# Lecture notes: a minibinder on a TetR-family regulator

One lysine organizes this site. It stands on a helical face of the target, and in the starting design four binder residues touch it, so each mutant below can be read partly by asking what happens around it.

The target is a TetR family transcriptional regulator from Actinomycetes; proteins of this family typically bind DNA and switch genes off until a small molecule releases them. The binder is a 65-residue minibinder.

Target sequence: MTHSRPAEAVHEPRDPARTPAVQARRAELLDRLCELFLAEGFAHFTLDELAGRMHCSKSTLYTLAHSKEQLAVRVVGHFFKRATANIERRVAECTDPRSRMRTYLKAAAAELAPASRRFIADMASNPATRASYESNARAAADRIRQDVHEGVRTGVFREVDSALVAEMVGLTLSAIQRGEISERTGLSDAAAFDALSDFLVGGLSASEADPVRSTEEHGTEEN

Starting design: MFYEIFELAKNGKGSPNIKKFAEAAEKFFQSDNFDFETYKEYWKAMRKLSPDEKEKLFKMMRKAR

Predicted complex (target, then binder):
Amino acid sequence: MTHSRPAEAVHEPRDPARTPAVQARRAELLDRLCELFLAEGFAHFTLDELAGRMHCSKSTLYTLAHSKEQLAVRVVGHFFKRATANIERRVAECTDPRSRMRTYLKAAAAELAPASRRFIADMASNPATRASYESNARAAADRIRQDVHEGVRTGVFREVDSALVAEMVGLTLSAIQRGEISERTGLSDAAAFDALSDFLVGGLSASEADPVRSTEEHGTEEN
Amino acid sequence: MFYEIFELAKNGKGSPNIKKFAEAAEKFFQSDNFDFETYKEYWKAMRKLSPDEKEKLFKMMRKAR
């Protein structure tokens, strides 16, 4: 019985297959598989067809996963983890919660923009890939909740009930992930993230034409 | 991309917070799927980095592509 264990809990001897050159080649193959899956979906491919499209052998694909289903989980997981890293790199340039929240949602929309309807549907039809998207949506919700709370606490956002706003964002992101927003509005998931960004930034901002000048009660510097 | 961060954790270079971040990032990025629990630890560790520490890490990540 072979299974994936937590890497830090079990220390394996060094394996030649884990050299930097091999790891870089595997990451490149995962990136190319991500591009294919985003464009065309994945449920309809056989491993032979994937090997042909990737210009590699089936045994090369088996270095990534033991089955087509596990390959799909790995490729989808890779996509969301890469998207997370890309988004966080862009967010790291932001100095305040408004900029971070805007940048996060816009960057998330940009990462999802290449996702075809077939890719989204294929993810939803497989429990394991669906769970990856669900986990990613929970991560996004958690991240945005923190920015909403910080922005209201520090006065960057106008005075609103931060708990309610944070929960509304979380519920909306979950509904996007479940396909409910797309079903009801016709928006792609990327377009929904983009629209949500514009709505939240506009709704939480202290109006551009109405500067916040009565903030002395909010001027406490305690963290 | 993430490989240089993992090498920093192994070699013990950088601050204790960079080392903890590298360890948490390894668990999150090396898993087969997107795992919420390891994501939480990765994000928690990232939040503890100073602006200088974040700049060093993102410079390395940009270089690694």
């Amino acid at each position: 019985m072979t299974h994936s264990r937590p890497a830090e809990a079990v220390h394996e001897p060094r394996d030649p297959a884990r050299t930097p050159a091999v790891q870089a080649r595997r990451a490149e193959l995962l990136d190319r598989l991500c591009e294919l899956f985003l464009a065309e979906g994945f449920a309809h491919f056989t491993l032979d067809e994937l090997a042909g499209r990737m210009h590699c052998s089936k045994s090369t694909l088996y270095t990534l996963a033991h089955s087509k289903e596990q390959l799909a989980v790995r490729v989808v997981g890779h996509f969301f983890k890469r998207a997370t890293a890309n988004i966080e790199r862009r967010v790291a340039e932001c100095t305040d919660p408004r900029s971070r929240m805007r940048t996060y949602l816009k960057a998330a929309a940009a990462e999802l923009a290449p996702a075809s309807r077939r890719f989204i549907a294929d993810m939803a039809s497989n429990p394991a890939t669906r769970a990856s998207y669900e986990s990613n949506a929970r991560a996004a919700a958690d991240r945005i909740r923190q920015d909403v709370h910080e922005g209201v606490r520090t006065g960057v956002f106008r005075e609103v009930d931060s708990a309610l706003v944070a929960e509304m964002v979380g519920l909306t992101l979950s509904a996007i992930q479940r396909g409910e927003i797309s079903e009801r509005t016709g928006l792609s998931d990327a377009a929904a993230f983009d629209a949500l960004s514009d709505f939240l930034v506009g709704g939480l901002s202290a109006s551009e034409a109405d500067p916040v000048r009565s903030t002395e009660e909010h001027g406490t510097e305690e963290n | 991309m993430f490989y240089e961060i993992f090498e920093l954790a192994k070699n013990g270079k950088g601050s204790p917070n960079i080392k903890k971040f590298a360890e948490a990032a390894e668990k999150f990025f090396q898993s087969d799927n997107f795992d919420f629990e390891t994501y939480k630890e990765y994000w928690k560790a990232m939040r503890k980095l100073s602006p200088d520490e974040k700049e060093k890490l993102f410079k390395m990540m940009r270089k690694a592509r």

Wherever these notes speak of binding, they report a computer's prediction; the structures are computed too, and nothing has been measured.

The lysine is the target's K81. The binder's F28, F29 and F34 pack against it, and the backbones of F29 and S31 hydrogen-bond to it. F34, in a loop, also reaches the target's F80, S132, S135, N136 and A139. Binder helix 3 crosses a more charged stretch containing E88, R138, R143 and Q146, and helix 4 places F58 against R89 and A92. The starting design is the first current lead.

## 1. F2L + F28L

Both changes swap an aromatic ring for a smaller aliphatic side chain. In the current lead, F2 on helix 1 packs on the target's A85, and F28 on helix 2 packs on K81 and T84.

The mutant is predicted to bind far worse, and the current lead stays. The model no longer places the binder reliably, so there are no new contacts to read. Lost aromatic surface is a possible reason, but the two changes cannot be separated.

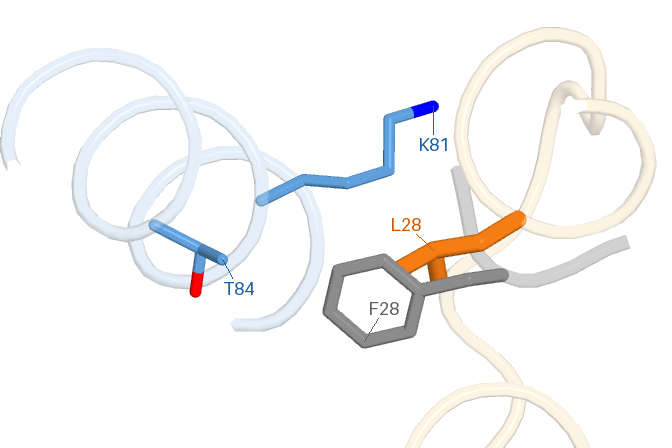
Close-up of F28L with target residues K81 and T84; the old side chain is gray, the new one orange and the target's residues blue. The close-ups each come from a single predicted structure, whose polar contacts are dashed; the text follows the consensus of the predictions, so the two can differ.

## 2. F28Y + F34V + F36I

F28 gains a hydroxyl, while F34 and F36 become branched aliphatics. F28 touches K81 and T84, F34 fills its six-residue patch, and F36 on helix 3 packs on the target's R138 and A139.

This mutant, too, is predicted to bind far worse, so the current lead is kept. Its binding pose cannot be trusted. Valine is much smaller than phenylalanine and probably fills the F34 patch poorly, though any of the three changes may contribute.

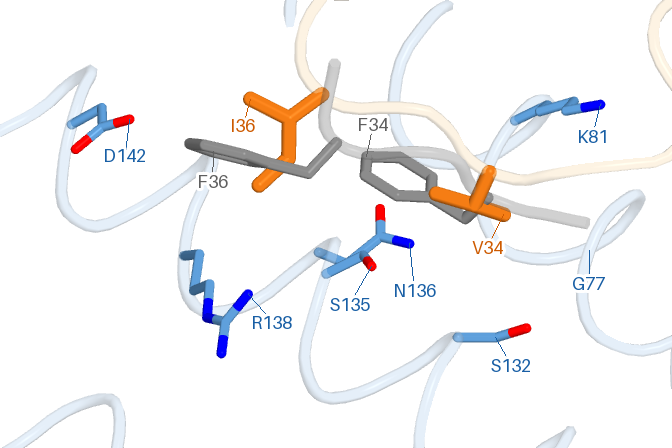
Close-up of F34V and F36I with target residues G77, K81, S132, S135, N136, R138 and D142.

## 3. Y42W + W43Y

Two neighbors on helix 3 effectively trade side chains. Y42 only grazes the target's T84 and E88. W43 packs on E88, R143 and Q146 and hydrogen-bonds to Q146.

The prediction is better binding, and this mutant becomes the current lead. W42 now packs properly on T84 and E88. Y43 keeps all three of the old packing partners but hydrogen-bonds to R143 instead of Q146, while F28 loses its contact with T84. The larger ring at 42 plausibly helps by covering more surface, though the pair is tested only together.

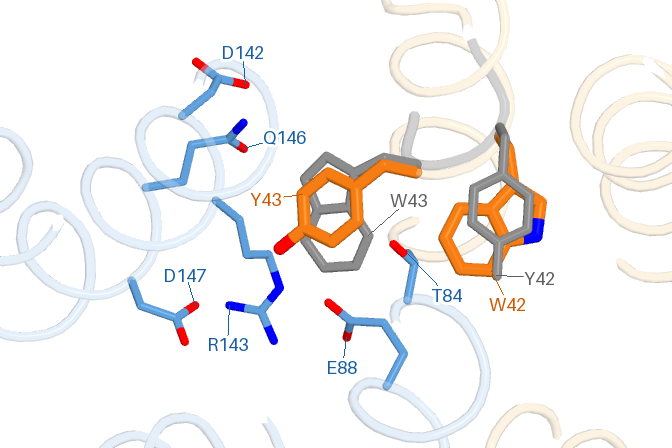
Close-up of W43Y and Y42W with target residues T84, E88, D142, R143, Q146 and D147.

## 4. N33S + F34Q + Y39F

N33, in the loop, lies at the edge of contact with the target's V73, G77, K81 and S132. F34 packs in its patch, and its backbone hydrogen-bonds to S132. Y39 on helix 3 packs on T84 and A139.

With these changes the binder is predicted to bind far worse; the current lead stands. No dependable pose emerges. Glutamine at 34 puts a polar amide where a ring was packed, which is a likely cost, but the other two changes are not cleared.

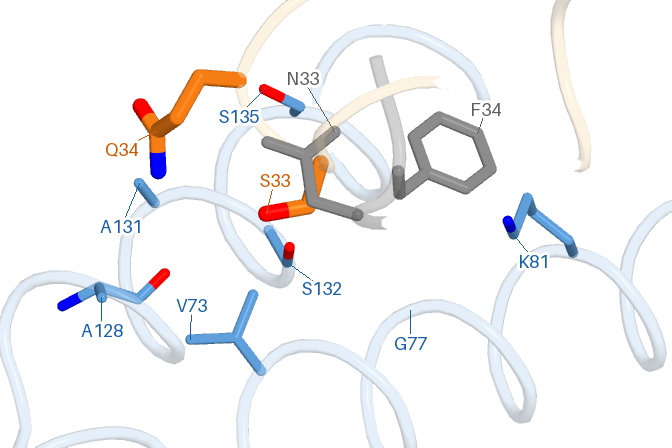
Close-up of F34Q and N33S, laid onto the earlier design's pose, with target residues V73, G77, K81, A128, A131, S132 and S135.

## 5. F28L + F29A + D32G

Three changes fall close together. F28 packs on K81. F29 packs on K81 and A85, and its backbone hydrogen-bonds to K81. D32, in the loop, forms a salt bridge with the target's R74.

Binding is predicted to be far worse, and the current lead does not change. Again the model gives no placement worth interpreting. All three side chains shrink, and glycine has no charge to offer R74, so lost contact on several fronts is a reasonable inference.

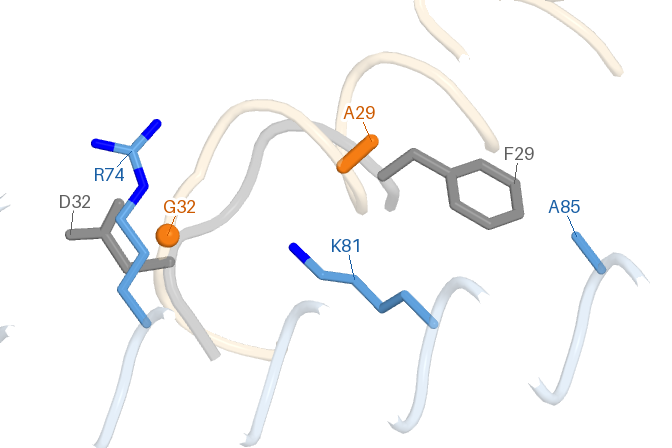
Close-up of D32G and F29A, laid onto the earlier design's pose, with target residues R74, K81 and A85.

## 6. F36Y + Y39W + R65E

F36 packs on R138 and A139, and Y39 on T84 and A139. R65, in the loop at the end of the chain, has no steady contact.

This mutant is predicted to bind better and takes over as the current lead. Y36 keeps its packing and adds a hydrogen bond to the target's D142. W39 gives up T84 but now packs on A139, D142 and R143. E65 comes only loosely near R89, and K54 on helix 4 gains packing on A92. The tyrosine's added hydroxyl, which gives D142 a polar partner, may be part of the gain; the three changes are not separated.

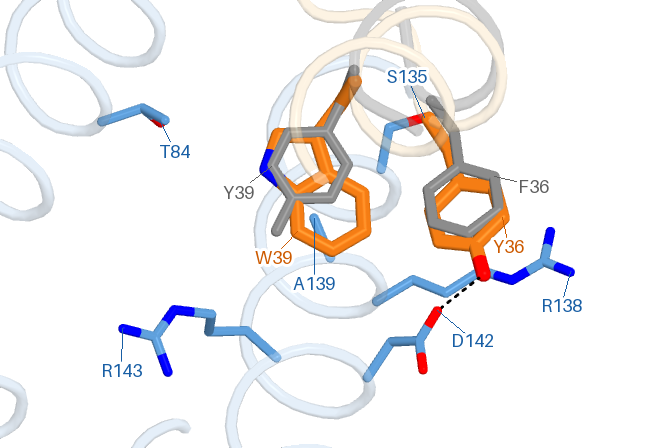
Close-up of F36Y and Y39W with target residues T84, S135, R138, A139, D142 and R143.

## 7. N33W + Y36E + E65Q

N33 makes only marginal contact, Y36 packs on R138 and A139 and hydrogen-bonds to D142, and E65 sits loosely by R89.

The mutant is predicted to bind far worse, so the current lead remains. This happens despite some new contacts: W33 packs on A131 and S132, and E36 forms a salt bridge with R138. E36, however, loses A139 and D142, F34 loses K81, and Y43 loses E88. An acid at 36 probably suits nearby D142 badly, since both carry negative charge.

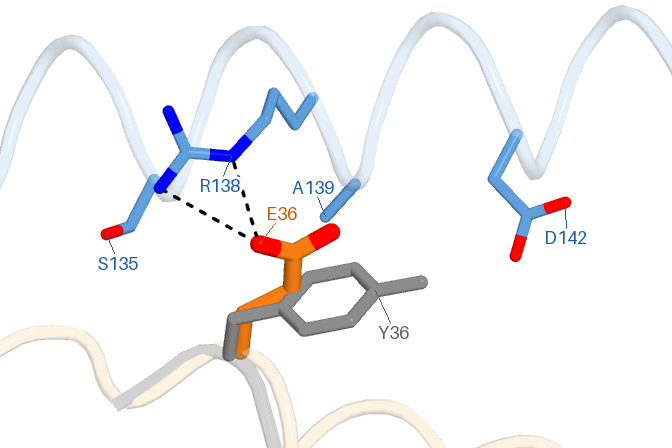
Close-up of Y36E with target residues S135, R138, A139 and D142.

## 8. Y3E + F28H + M46H

Y3 on helix 1 packs on the target's P20, F28 on K81, and M46 on helix 3 on E88.

The outcome is predicted to be worse, and the current lead holds its place. E3 makes no steady contact, H28 keeps K81, and H46 only skims E88; Y43 also loses its packing on E88. A charged glutamate is a poor substitute for an aromatic ring beside proline, which may explain part of the loss.

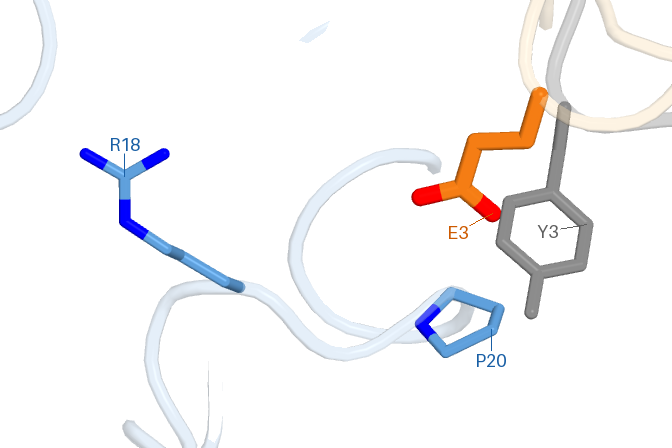
Close-up of Y3E with target residues R18 and P20.

## 9. F28Y + F34Y + R47Y

F28 packs on K81, F34 fills its patch with a backbone hydrogen bond to S132, and R47 on helix 3 hydrogen-bonds to Q146.

Predicted binding falls far below that of the current lead, which is retained. Y28 stays on K81, but Y34 loses K81, A139 and the bond to S132, and Y47 has only slight contact with Q146 and E150. Tyrosine's extra hydroxyl may fit poorly at 34, although R47Y could also contribute.

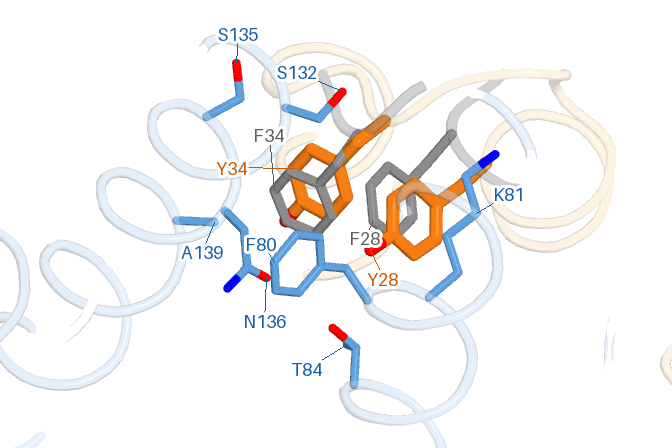
Close-up of F34Y and F28Y with target residues F80, K81, T84, S132, S135, N136 and A139.

## 10. Y36Q + W39R

Y36 combines packing on R138 and A139 with a hydrogen bond to D142. W39 packs on A139, D142 and R143.

This pair is predicted to bind worse, leaving the current lead in place. Q36 keeps the hydrogen bond but not the packing, and R39 touches only A139. The likely reason is lost aromatic surface, and an arginine at 39 also brings positive charge near R143.

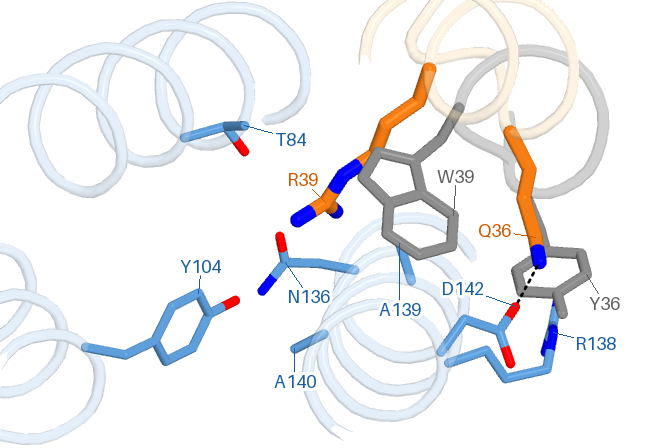
Close-up of W39R and Y36Q with target residues T84, Y104, N136, R138, A139, A140 and D142.

## 11. F29N + M46L + R47Q

F29 packs on K81 and A85 with a backbone bond to K81, M46 packs on E88, and R47 hydrogen-bonds to Q146.

Predicted binding is about the same, so the current lead is not replaced. N29 loses the packing but keeps the backbone bond, L46 still covers E88, and Q47 is only marginally near Q146. D32 exchanges its salt bridge with R74 for packing. The backbone bond does not depend on a phenyl ring, which may be why F29N is tolerated here.

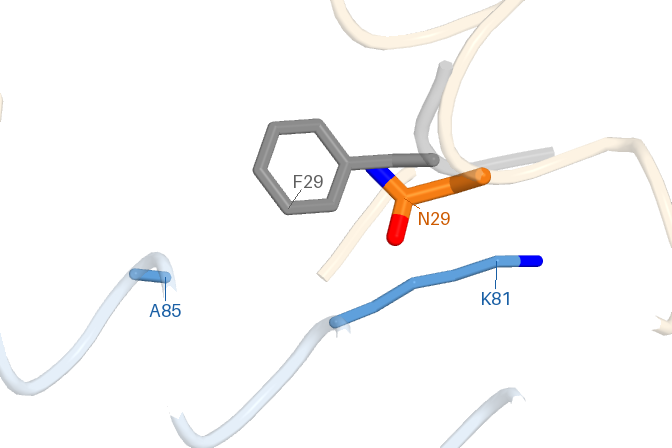
Close-up of F29N with target residues K81 and A85.

## 12. F28E + F34H + F58D

F28 packs on K81, F34 occupies its patch, and F58 on helix 4 packs on E88, R89 and A92.

The mutant is predicted to bind far worse, and the current lead carries on. No reliable pose is found. Three phenyl rings give way to charged or more polar side chains, so a broad loss of greasy surface is the simplest inference.

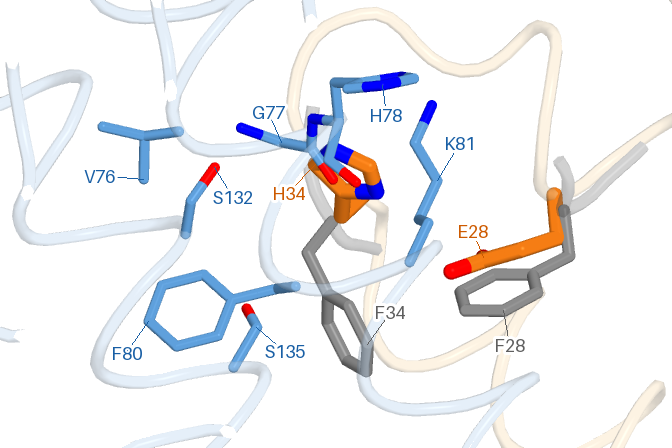
Close-up of F34H and F28E, laid onto the earlier design's pose, with target residues V76, G77, H78, F80, K81, S132 and S135.

## 13. F28E + F34Y

Here F28, on K81, becomes acidic, and F34 gains a hydroxyl within its patch.

Far worse binding is predicted, and the current lead is unchanged. Yet E28 still packs on K81, and Y34 keeps every packing partner while adding a hydrogen bond to T84. The backbone bonds from F34 to S132 and from F29 to K81 disappear, as does Y43's packing on E88. These contacts do not fully explain so large a drop.

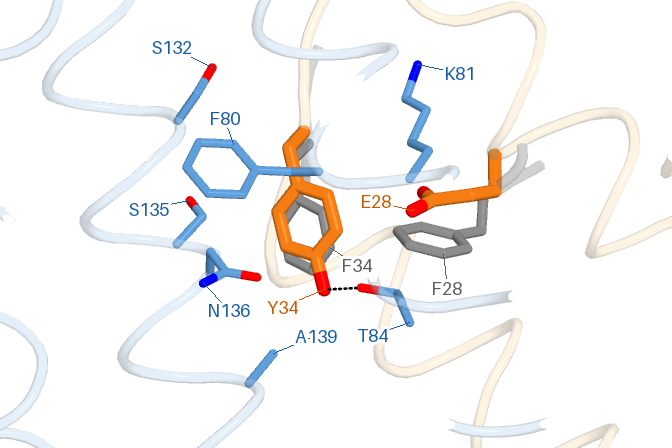
Close-up of F34Y and F28E with target residues F80, K81, T84, S132, S135, N136 and A139.

## 14. E7S + M46L + M61A

E7 on helix 1 has no steady contact, M46 packs on E88, and M61 on helix 4 only brushes A85.

The mutant is predicted to bind about as well as the current lead and does not displace it. L46 keeps E88, while S7 and A61 make no steady contact. Leucine and methionine are both greasy and similar in size, which fits the small effect.

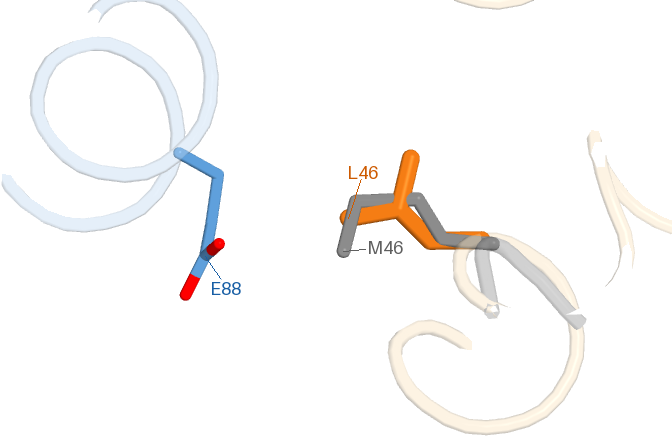
Close-up of M46L with target residue E88.

## 15. F29L + N33H + F34W

F29 packs on K81 and A85, N33 makes light contact at the loop's edge, and F34 fills its patch.

Binding is predicted to be far worse, and the current lead persists. L29 keeps K81 but loses A85, and H33 remains marginal. W34 retains most of the patch but loses A139 and the backbone bond to S132. Tryptophan may simply be too large at 34, though the changes come as a set.

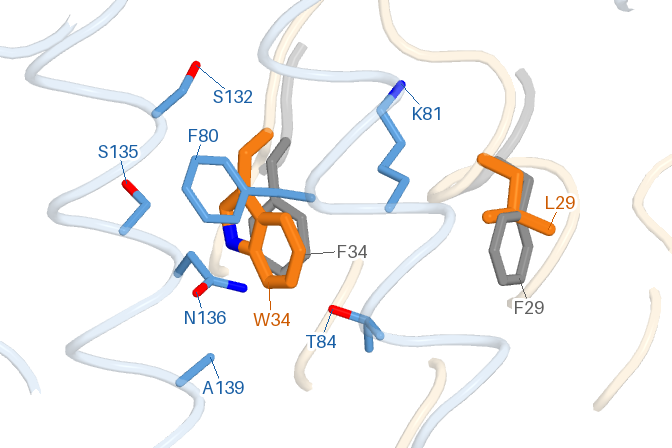
Close-up of F34W and F29L with target residues F80, K81, T84, S132, S135, N136 and A139.

## 16. Y36W + W39L

Y36 packs on R138 and A139 and hydrogen-bonds to D142; W39 packs on A139, D142 and R143.

The prediction is worse binding, so the current lead is kept. W36 packs on R138, A139 and D142 but has no hydrogen bond to D142, and L39 reaches only A139. Leucine's smaller, non-aromatic side chain probably covers too little here.

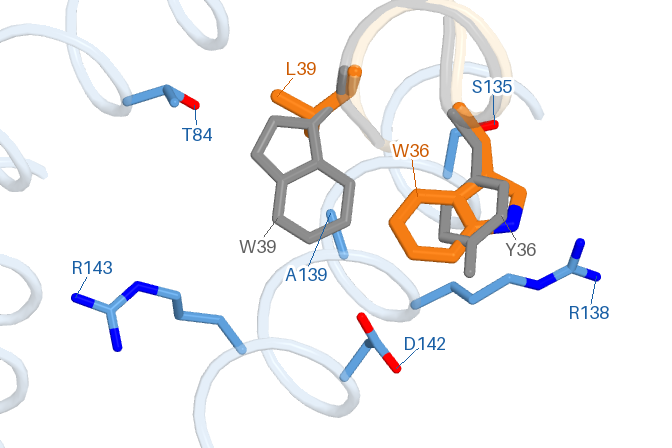
Close-up of Y36W and W39L with target residues T84, S135, R138, A139, D142 and R143.

## The final design

The overall best is the sixth mutant, which carries Y42W + W43Y and F36Y + Y39W + R65E. It is predicted to bind better than the starting design. One blemish remains: the binder's R62 lies close to the target's R89, and both are positively charged.

Final design: MFYEIFELAKNGKGSPNIKKFAEAAEKFFQSDNFDYETWKEWYKAMRKLSPDEKEKLFKMMRKAE

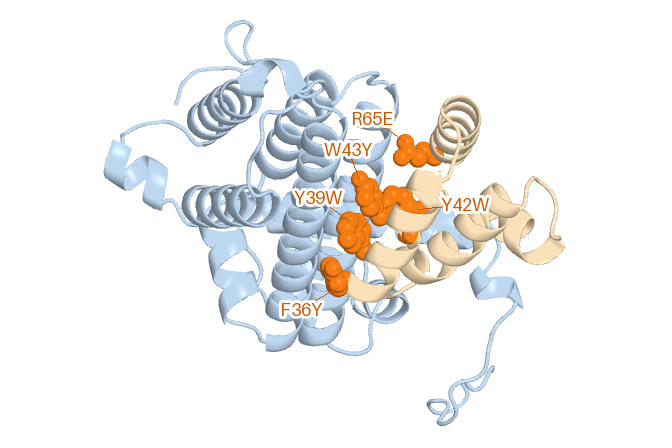
The whole final complex, with the target pale blue, the binder pale orange and the side chains that differ from the start shown as orange spheres.

## What this target wants from a binder

The predictions favor phenylalanine at 34, against F80, K81, S132, S135, N136 and A139. Smaller, polar and larger replacements all appear in mutants that fare far worse, though always alongside other changes. F28 on K81 looks similarly worth keeping, with the same doubt.

On helix 3, position 36 favors a side chain that both packs on R138 and A139 and hydrogen-bonds to D142. Tyrosine does both; glutamate, glutamine and tryptophan each give up part of this, in mutants that fare worse or far worse. A broad aromatic suits 39, where arginine and leucine lose contact, and W42 with Y43 covers T84, E88, R143 and Q146.

Other places are more forgiving. Leucine serves as well as methionine at 46, and F29 tolerates asparagine in one mutant, provided its backbone still meets K81. The advice is to avoid an acid at 36 beside D142, to be wary of trimming the aromatic residues, and not to trust a new contact on its own: several mutants gain one and are still predicted to bind far worse.